# A nanobody against an Alteromonadales immunity 53 family protein

A phenylalanine lies on a strand of our target, an immunity 53 family protein from Alteromonadales, with acidic and basic side chains for neighbours. Our binder is a nanobody modelled against this surface. All structures and outcomes here come from computation, not from experiment.

Target sequence: MSNIVEIQEWFLSQCDEDWEHSYGIKIETLDNPGWRIEIDLSETLLENAVFEPVQLDYESDNNWLTCFVEDNKFKCACGPTMLDKGFELFLKWSKGI

Starting nanobody: EVQLQASGGGLVQPGGSLRLSCAASGINFFRYAMSWYRQAPGKQREVVATIYLGGRTNYQDSVEGRFTISRDMAKNTVYLQMNSLKPEDTAVYFCNAEDELDDDREYWGQGTQVTVSS

Modelled complex:
Amino acid sequence: MSNIVEIQEWFLSQCDEDWEHSYGIKIETLDNPGWRIEIDLSETLLENAVFEPVQLDYESDNNWLTCFVEDNKFKCACGPTMLDKGFELFLKWSKGI
Amino acid sequence: EVQLQASGGGLVQPGGSLRLSCAASGINFFRYAMSWYRQAPGKQREVVATIYLGGRTNYQDSVEGRFTISRDMAKNTVYLQMNSLKPEDTAVYFCNAEDELDDDREYWGQGTQVTVSS
Repeated sequence: MSNIVEIQEWFLSQCDEDWEHSYGIKIETLDNPGWRIEIDLSETLLENAVFEPVQLDYESDNNWLTCFVEDNKFKCACGPTMLDKGFELFLKWSKGI
Repeated sequence: EVQLQASGGGLVQPGGSLRLSCAASGINFFRYAMSWYRQAPGKQREVVATIYLGGRTNYQDSVEGRFTISRDMAKNTVYLQMNSLKPEDTAVYFCNAEDELDDDREYWGQGTQVTVSS
């Protein structure tokens, strides 16, 4: 199953006619270049879960990533080719809880 | 707490070299883009060089090929190597950290004076 399909399924699983009106997922480009992911964790099973910060650097302008949890959000910044890896790290964490 | 301390400025003759240092505490280089800015008398502060989270660099056209921004992850320090200095490089140089995951957060160091004069 692709990570994008699993992200969609995770998002749908949070939707209870309330959560999705206040919270959500944001995916934006960065002029680094790269991507930024923000996933709201408030009122989800992940709200108080511990995430060990991840930094990946493959010594390439395209292949870098940083992820951490702050302010009840999963936050990821990454190079242009690393968006799927950012989703993978979130999904792995969410399933290990 | 984020703190930036710039140093290494001074008086140098045209054609000379200087290396500026910016010691950063409370900074994770995998989150903050680091920049050097400068401000000459009577001019607006301008970006000189930036090093991004993945190590990509960008330079103002007037310094490209002469200045090199770098970072030492172990010492949490950003450098600006300035070669082939010209009188027009005379300015106060500032270190800046910009949070790439929160656009509201930006931190500035104290300036260090660079003077290029014979």

Residues are numbered sequentially along each chain, without an antibody numbering scheme. That phenylalanine is the target's Phe68, and the nanobody starts out touching it from CDR1 and CDR3. CDR2 meets the target's loops at Asn32, Pro33 and Trp64. Mutations are always in the binder, and each mutant is compared with its parent, the best design so far.

Mutant 1. Against the target, the Phe30Tyr form is predicted to perform on a par with the parent, which we keep. In CDR1, phenylalanine packs against target Gln55 and makes a backbone hydrogen bond to Thr66. Tyrosine keeps Gln55 but packs and bonds with target Tyr58, while binder Glu100 loses its hydrogen bond to target Asn32. The added hydroxyl seems tolerated, with no net benefit.

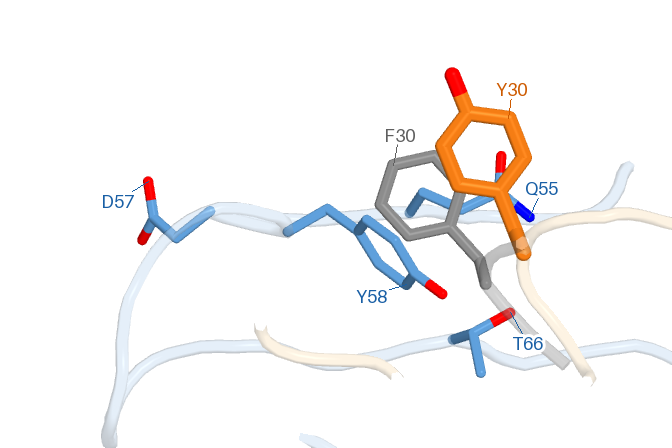
Phe30Tyr near target Gln55, Tyr58 and Thr66, with the old side chain gray, the new one orange and target residues blue. These views use one predicted model apiece and draw its polar contacts as dashes; the description keeps to bonds found in a majority of the models.

Mutant 2. The binder bearing Arg31Lys/Leu53Thr is predicted to underperform the parent badly. In the parent, Arg31 of CDR1 rests on target Phe68 and forms a salt bridge with Glu70, and Leu53 of CDR2 covers target Trp64. The mutant has no reliable placement. Smaller, more polar threonine may cover the tryptophan poorly, but either mutation could be responsible.

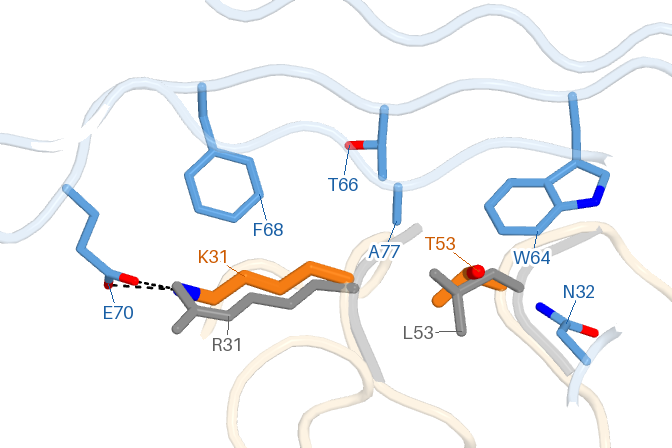
Arg31Lys/Leu53Thr with target Trp64, Phe68 and Glu70.

Mutant 3. Introducing Tyr52Arg is expected to leave binding intact, and the parent stays. This CDR2 tyrosine packs against target Asn32. Arginine does too, adding hydrogen bonds to that loop and a salt bridge with target Asp31. In CDR3, Arg105 gains salt bridges to target Glu70 and Asp71, but Asp102 comes near Asp71 and Asp103 loses target Arg36. These gains and losses may cancel.

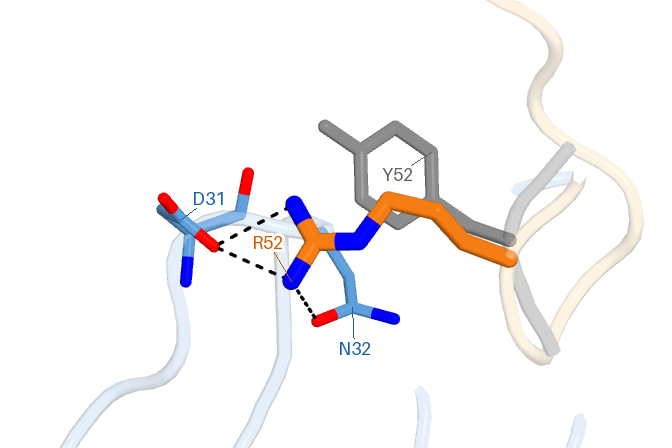
Tyr52Arg beside target Asp31 and Asn32.

Mutant 4. The Tyr52Leu variant performs worse than the parent in the prediction. No trustworthy pose emerges to show what replaces tyrosine's contact with target Asn32. Since arginine is tolerated here, this polar loop may prefer a long side chain with a polar end to a branched hydrocarbon.

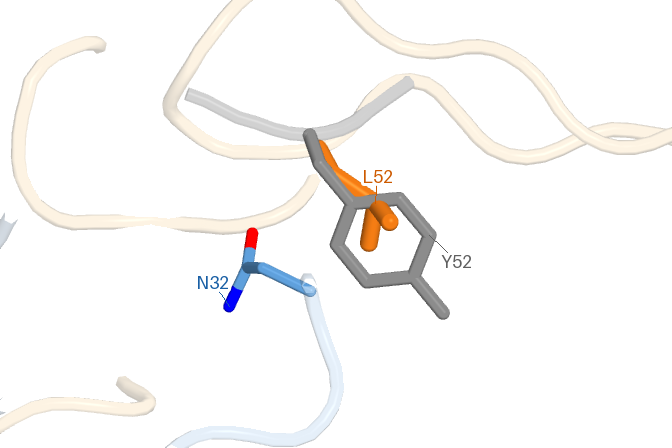
Tyr52Leu beside target Asn32.

Mutant 5. Carrying Phe30Leu/Tyr52Asp, the binder is predicted to bind far worse than the parent. The rings that met target Gln55 and Asn32 are both gone, and the model cannot place the nanobody with confidence. Aspartate would bring negative charge close to target Asp31, a plausible cost that we cannot separate from the effect of leucine.

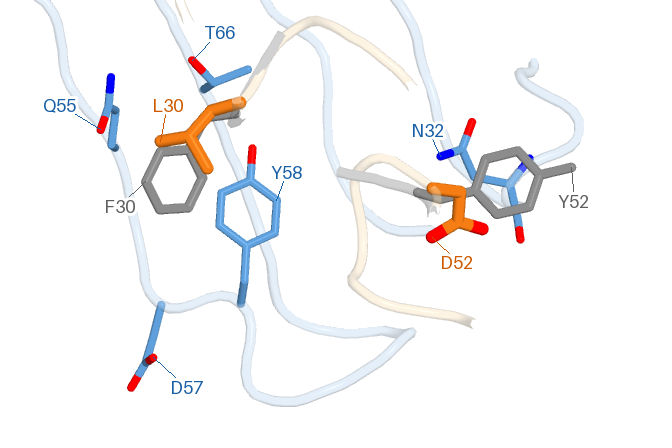
Phe30Leu/Tyr52Asp with target Asn32, Gln55 and Thr66.

Mutant 6. The Asn28Leu/Leu101Tyr variant is predicted to engage the target far less strongly than the parent. Asn28 in CDR1 only grazes target Gln55, whereas Leu101 in CDR3 sits against target Arg36, Phe68 and Ala77. The mutant's pose is uncertain. Tyrosine may struggle to fit its hydroxyl into that patch, though the CDR1 mutation could also matter.

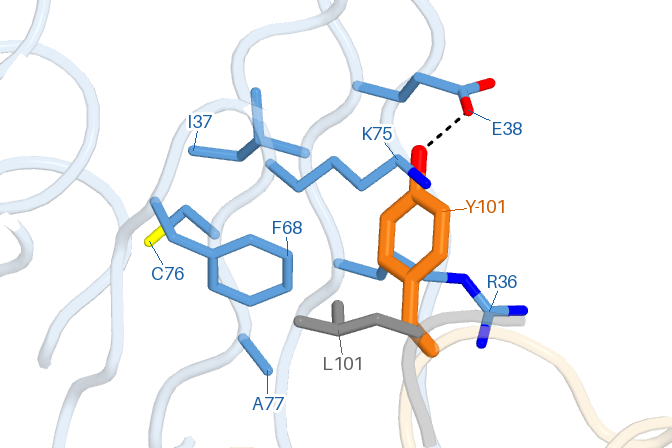
Leu101Tyr among target Arg36, Phe68 and Ala77.

Mutant 7. Against the target, the Phe30Ile/Arg56Ser form is computed to perform worse than the parent. Arg56 in CDR2 lies along target Asn32 and Pro33 and hydrogen-bonds to the Asn32 backbone. Serine probably cannot reach that far, and isoleucine removes the ring beside target Gln55. With no dependable pose, either explanation remains open.

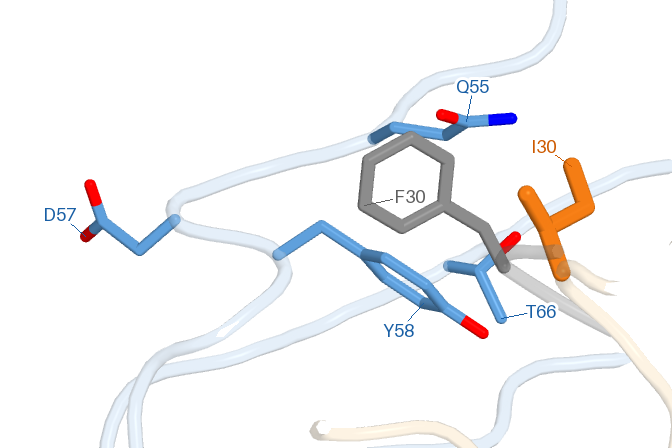
Phe30Ile near target Gln55, Tyr58 and Thr66.

Mutant 8. The binder bearing Arg56Pro/Leu101Arg falls far below the parent in the prediction. Proline cannot supply arginine's hydrogen bond to target Asn32, and it constrains the CDR2 backbone. At position 101, a positive charge would replace leucine right beside target Arg36. Both look unfavorable, and the model settles on no convincing arrangement.

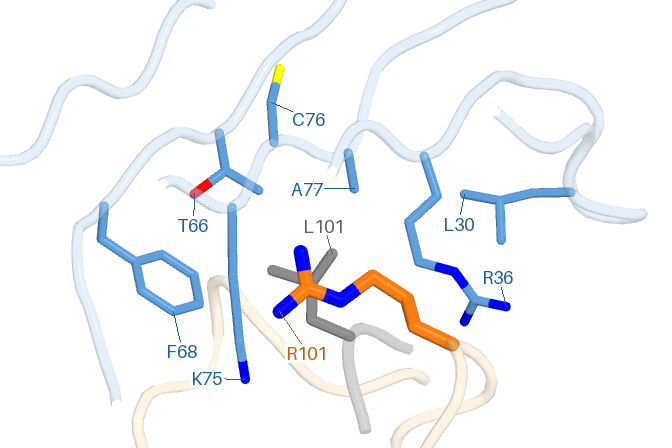
Leu101Arg, laid onto the parent's pose, with target Arg36, Phe68 and Ala77.

Mutant 9. Introducing Phe30Thr/Leu101Phe should leave predicted binding about where it is, so the parent stays. Phe101 keeps leucine's partners and also reaches target Glu38, Lys75 and Cys76. Thr30 still touches target Gln55 but lacks the backbone bond to Thr66. Binder Glu100 and Asp103 also lose their links to target Asn32 and Arg36. Wider packing in CDR3 may be offsetting these losses.

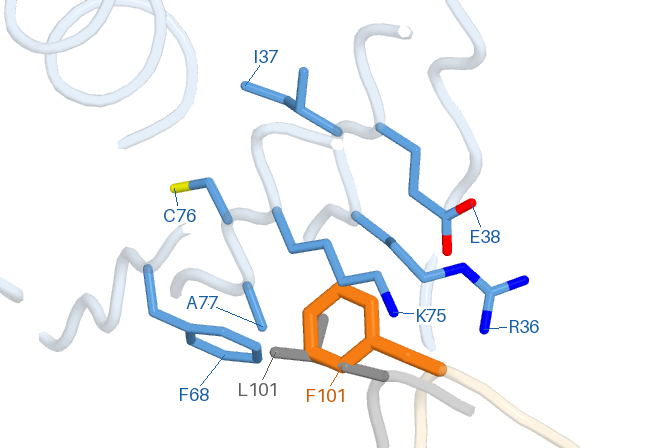
Leu101Phe among target Arg36, Glu38, Phe68, Lys75, Cys76 and Ala77.

Mutant 10. The Leu53Phe/Gly54Val variant is predicted to perform much worse than the parent. In the parent's CDR2, Leu53 packs against target Trp64, and Gly54 just brushes Ser60 and Trp64. The mutant cannot be positioned reliably. Added bulk may crowd the tryptophan, or valine may resist a backbone shape that glycine allows.

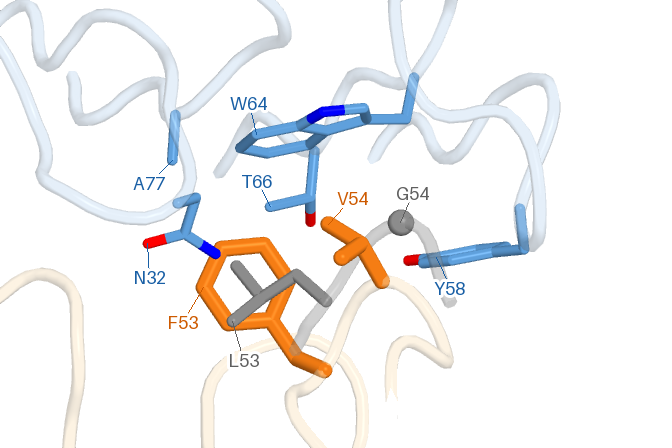
Leu53Phe/Gly54Val with target Asn32, Tyr58 and Trp64.

Mutant 11. Carrying Glu100Asp/Asp103Val, the binder is expected to bind far worse than the parent. In CDR3, Glu100 hydrogen-bonds to target Asn32 despite sitting near acidic Asp31, and Asp103 pairs with target Arg36. Aspartate keeps the awkward charge with less reach, and valine cannot form a salt bridge. No credible pose is available to check that reading.

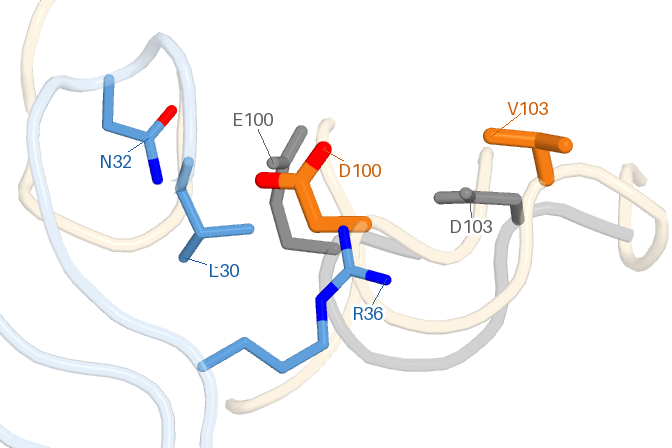
Glu100Asp/Asp103Val with target Leu30, Asn32 and Arg36.

Mutant 12. The Glu100Val/Leu101Phe variant is predicted to engage the target more strongly than the parent, and it becomes our new parent. Valine removes the negative charge near target Asp31, and its backbone hydrogen-bonds to target Arg36. Phe101 again spreads across the strands to Glu38, Lys75 and Cys76. Binder Arg105 gains a salt bridge with target Glu70 as Asp103 loses Arg36. Less repulsion and broader packing plausibly work together.

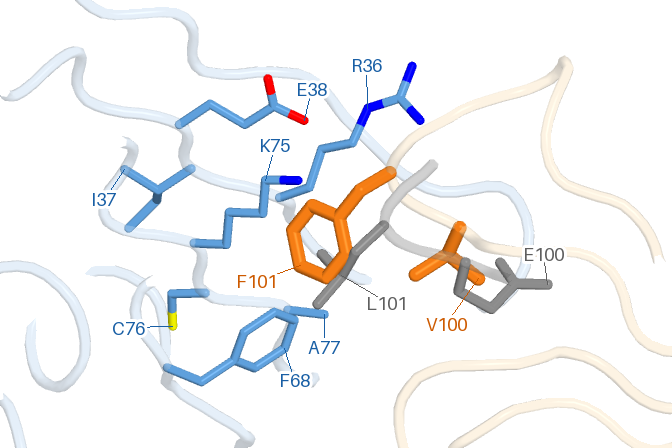
Glu100Val/Leu101Phe with target Arg36, Glu38, Phe68 and Lys75.

Mutant 13. Against the target, the Leu53Ile/Phe101Lys form is predicted to perform far worse than this new parent. Leu53 now makes a backbone bond to target Asn32 as well as covering Trp64, and isoleucine's different branching could disturb that fit. Lysine trades the ring for a positive charge near target Arg36 and Lys75. The pose is unresolved, so both remain suspects.

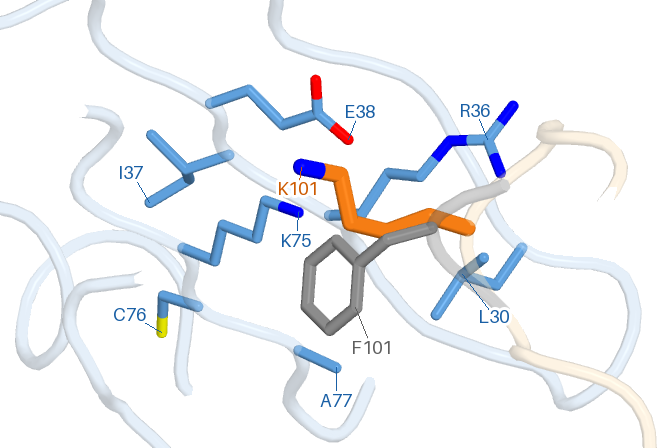
Phe101Lys, laid onto the parent's pose, with target Arg36, Glu38 and Lys75.

Mutant 14. The binder bearing Phe30Tyr/Val100Ala performs like the parent in the calculation and is not carried forward. Tyrosine keeps phenylalanine's packing on target Gln55 and Thr66, and hydrogen-bonds to Asp57 where phenylalanine only packed. Binder Arg56 picks up target Asp61. Alanine preserves the bond to target Arg36, as we might expect of a contact made by the backbone.

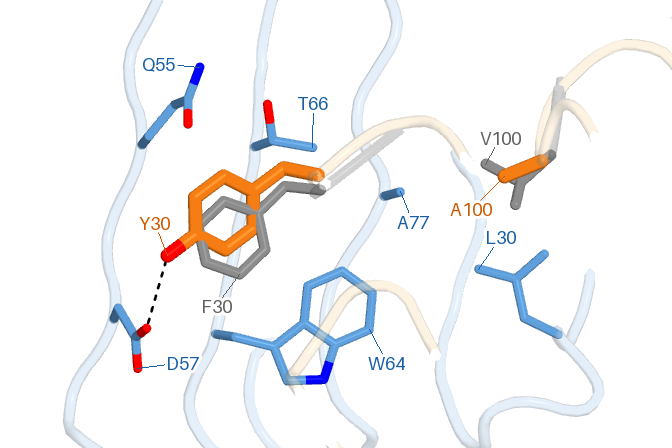
Phe30Tyr/Val100Ala with target Leu30, Gln55, Asp57 and Thr66.

Mutant 15. Introducing Val100Lys/Phe101Ala is predicted to leave binding much the same, and we keep the parent. Alanine retains only target Phe68 from the ring's broad footprint. Lysine keeps the backbone bond to target Arg36, packs against Leu30 and forms a salt bridge with Asp31. Those gains may make up for the missing ring, even with binder Asp102 now near target Glu38 and Glu70.

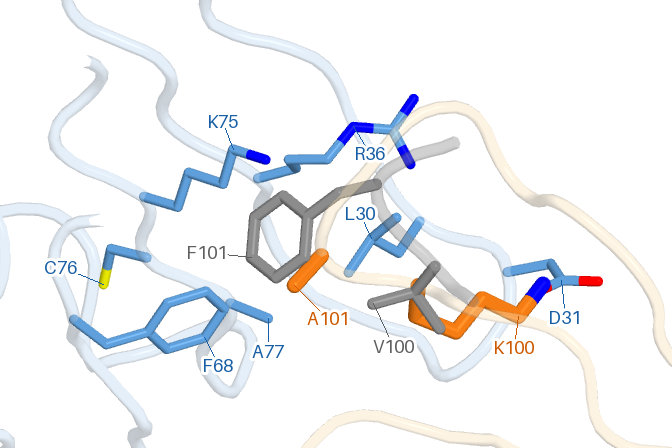
Val100Lys/Phe101Ala with target Leu30, Asp31, Arg36 and Phe68.

Mutant 16. The Arg31Ser variant is predicted to perform better than the parent and takes its place. Serine still touches target Phe68, giving up both the salt bridge with Glu70 and the proximity to positive Lys75. Smaller shifts follow, including binder Val100 meeting target Leu30. Perhaps the repulsion, or the cost of pinning down a long side chain, outweighs what that salt bridge provides.

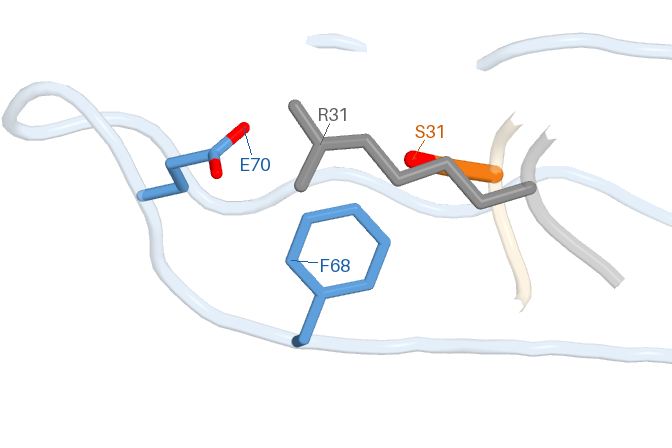
Arg31Ser beside target Phe68 and Glu70.

Mutant 17. Carrying Ala33Thr/Glu98Lys, the binder is predicted to bind better than the parent, and both mutations go forward. Neither position 33 in CDR1 nor position 98 in CDR3 touches the target steadily, before or after, and binder Val100 loses target Leu30. The contacts do not explain this gain. Loop shape, or a more positive charge facing an acidic target, might contribute.

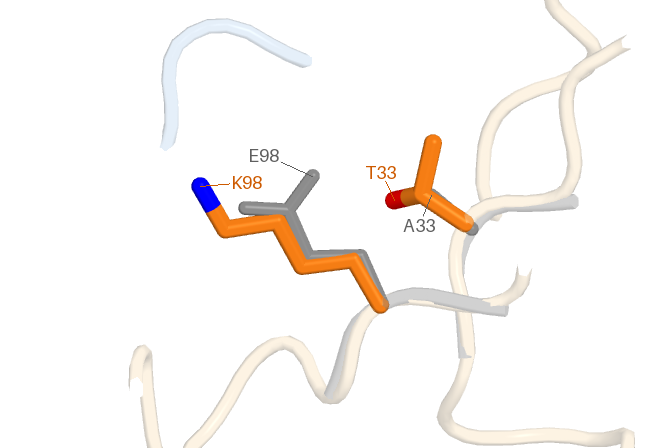
Ala33Thr/Glu98Lys, with no target residue close enough to draw.

Mutant 18. The Phe30Tyr/Gly54Leu variant is predicted to engage the target less strongly than the parent. The pose shifts. Leucine packs on target Gln55 and Trp64, but glycine's backbone bond to Ser60 is gone. Tyr30 lacks phenylalanine's contact with target Tyr58, and binder Leu53 leaves Asn32 and Trp64. New salt bridges from binder Arg56 to target Asp57 and Asp61 apparently fail to compensate. Since Phe30Tyr was tolerated earlier, leucine is the likelier cause.

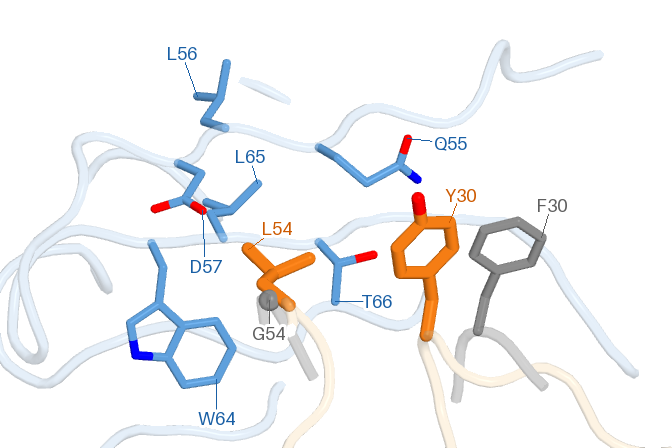
Phe30Tyr/Gly54Leu, with the parent laid onto the new pose, near target Gln55, Asp57 and Trp64.

Mutant 19. Against the target, the Ser31Arg form is predicted to perform worse than the parent, so serine stays. Arginine keeps the contact with target Phe68 and restores the Glu70 salt bridge, but again sits near Lys75. Binder Arg105 also loses its salt bridge with target Asp71. This reversal agrees with mutant 16, in a different background.

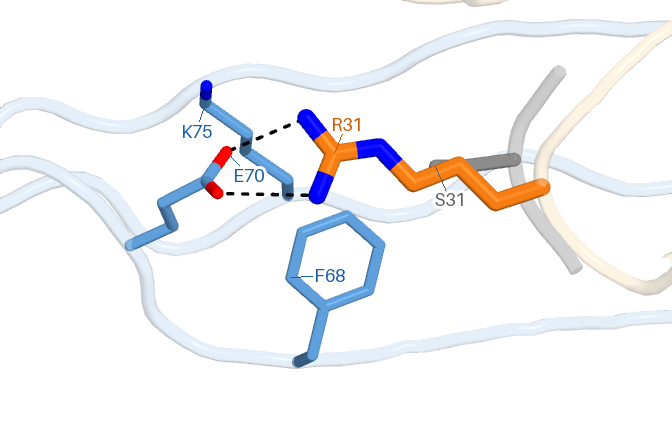
Ser31Arg with target Phe68, Glu70 and Lys75.

Our best design is therefore mutant 17, carrying Arg31Ser/Ala33Thr/Glu98Lys/Glu100Val/Leu101Phe. It is predicted to bind far better than the starting nanobody, with moderate confidence in the modelled interface.

Final nanobody: EVQLQASGGGLVQPGGSLRLSCAASGINFFSYTMSWYRQAPGKQREVVATIYLGGRTNYQDSVEGRFTISRDMAKNTVYLQMNSLKPEDTAVYFCNAKDVFDDDREYWGQGTQVTVSS

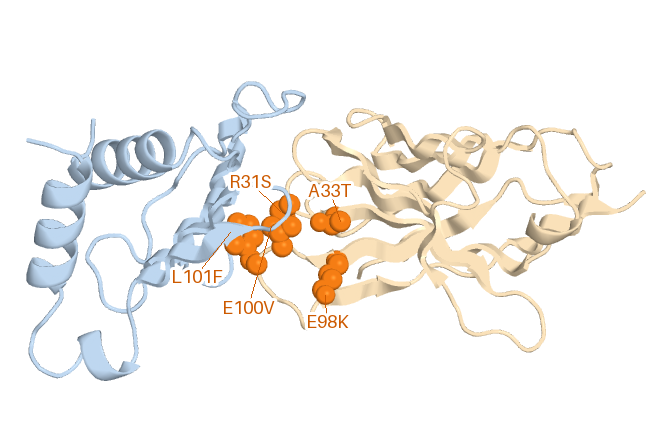
The final complex, with the target pale blue, the binder pale orange and side chains that differ from the start as orange spheres.

So what does this target want? On its strands, the predictions favor binder Phe101 spread over Arg36, Phe68 and their neighbours, next to a residue at 100 that is not acidic and bonds to Arg36 through its backbone. Alanine at 101 holds level when paired with Lys100. Binder position 31 does better with small, neutral serine than with arginine, while Arg105 pairs with target Glu70 and Asp71. Thr33 and Lys98 are favored as a pair, for reasons unknown.

Toward the target's loops, the predictions favor keeping binder Leu53 on Trp64, Gly54 against the Ser60 backbone, and Arg56 bonded to the backbone of Asp31 and Asn32. Binder position 52 accepts tyrosine or arginine. Position 30, beside target Gln55 and Tyr58, accepts either phenylalanine or tyrosine. In the framework, binder Arg71 and Met73 add contacts with target Glu59 and Tyr58.

The predictions argue against leucine at 52 and arginine at 31. More tentatively, because these came in paired mutations, they discourage positive charge or tyrosine at 101, aspartate at 52 or 100, bulk at 54, and replacing Leu53 or Arg56. On this mixed-charge surface, a salt bridge is best judged together with the charges around it.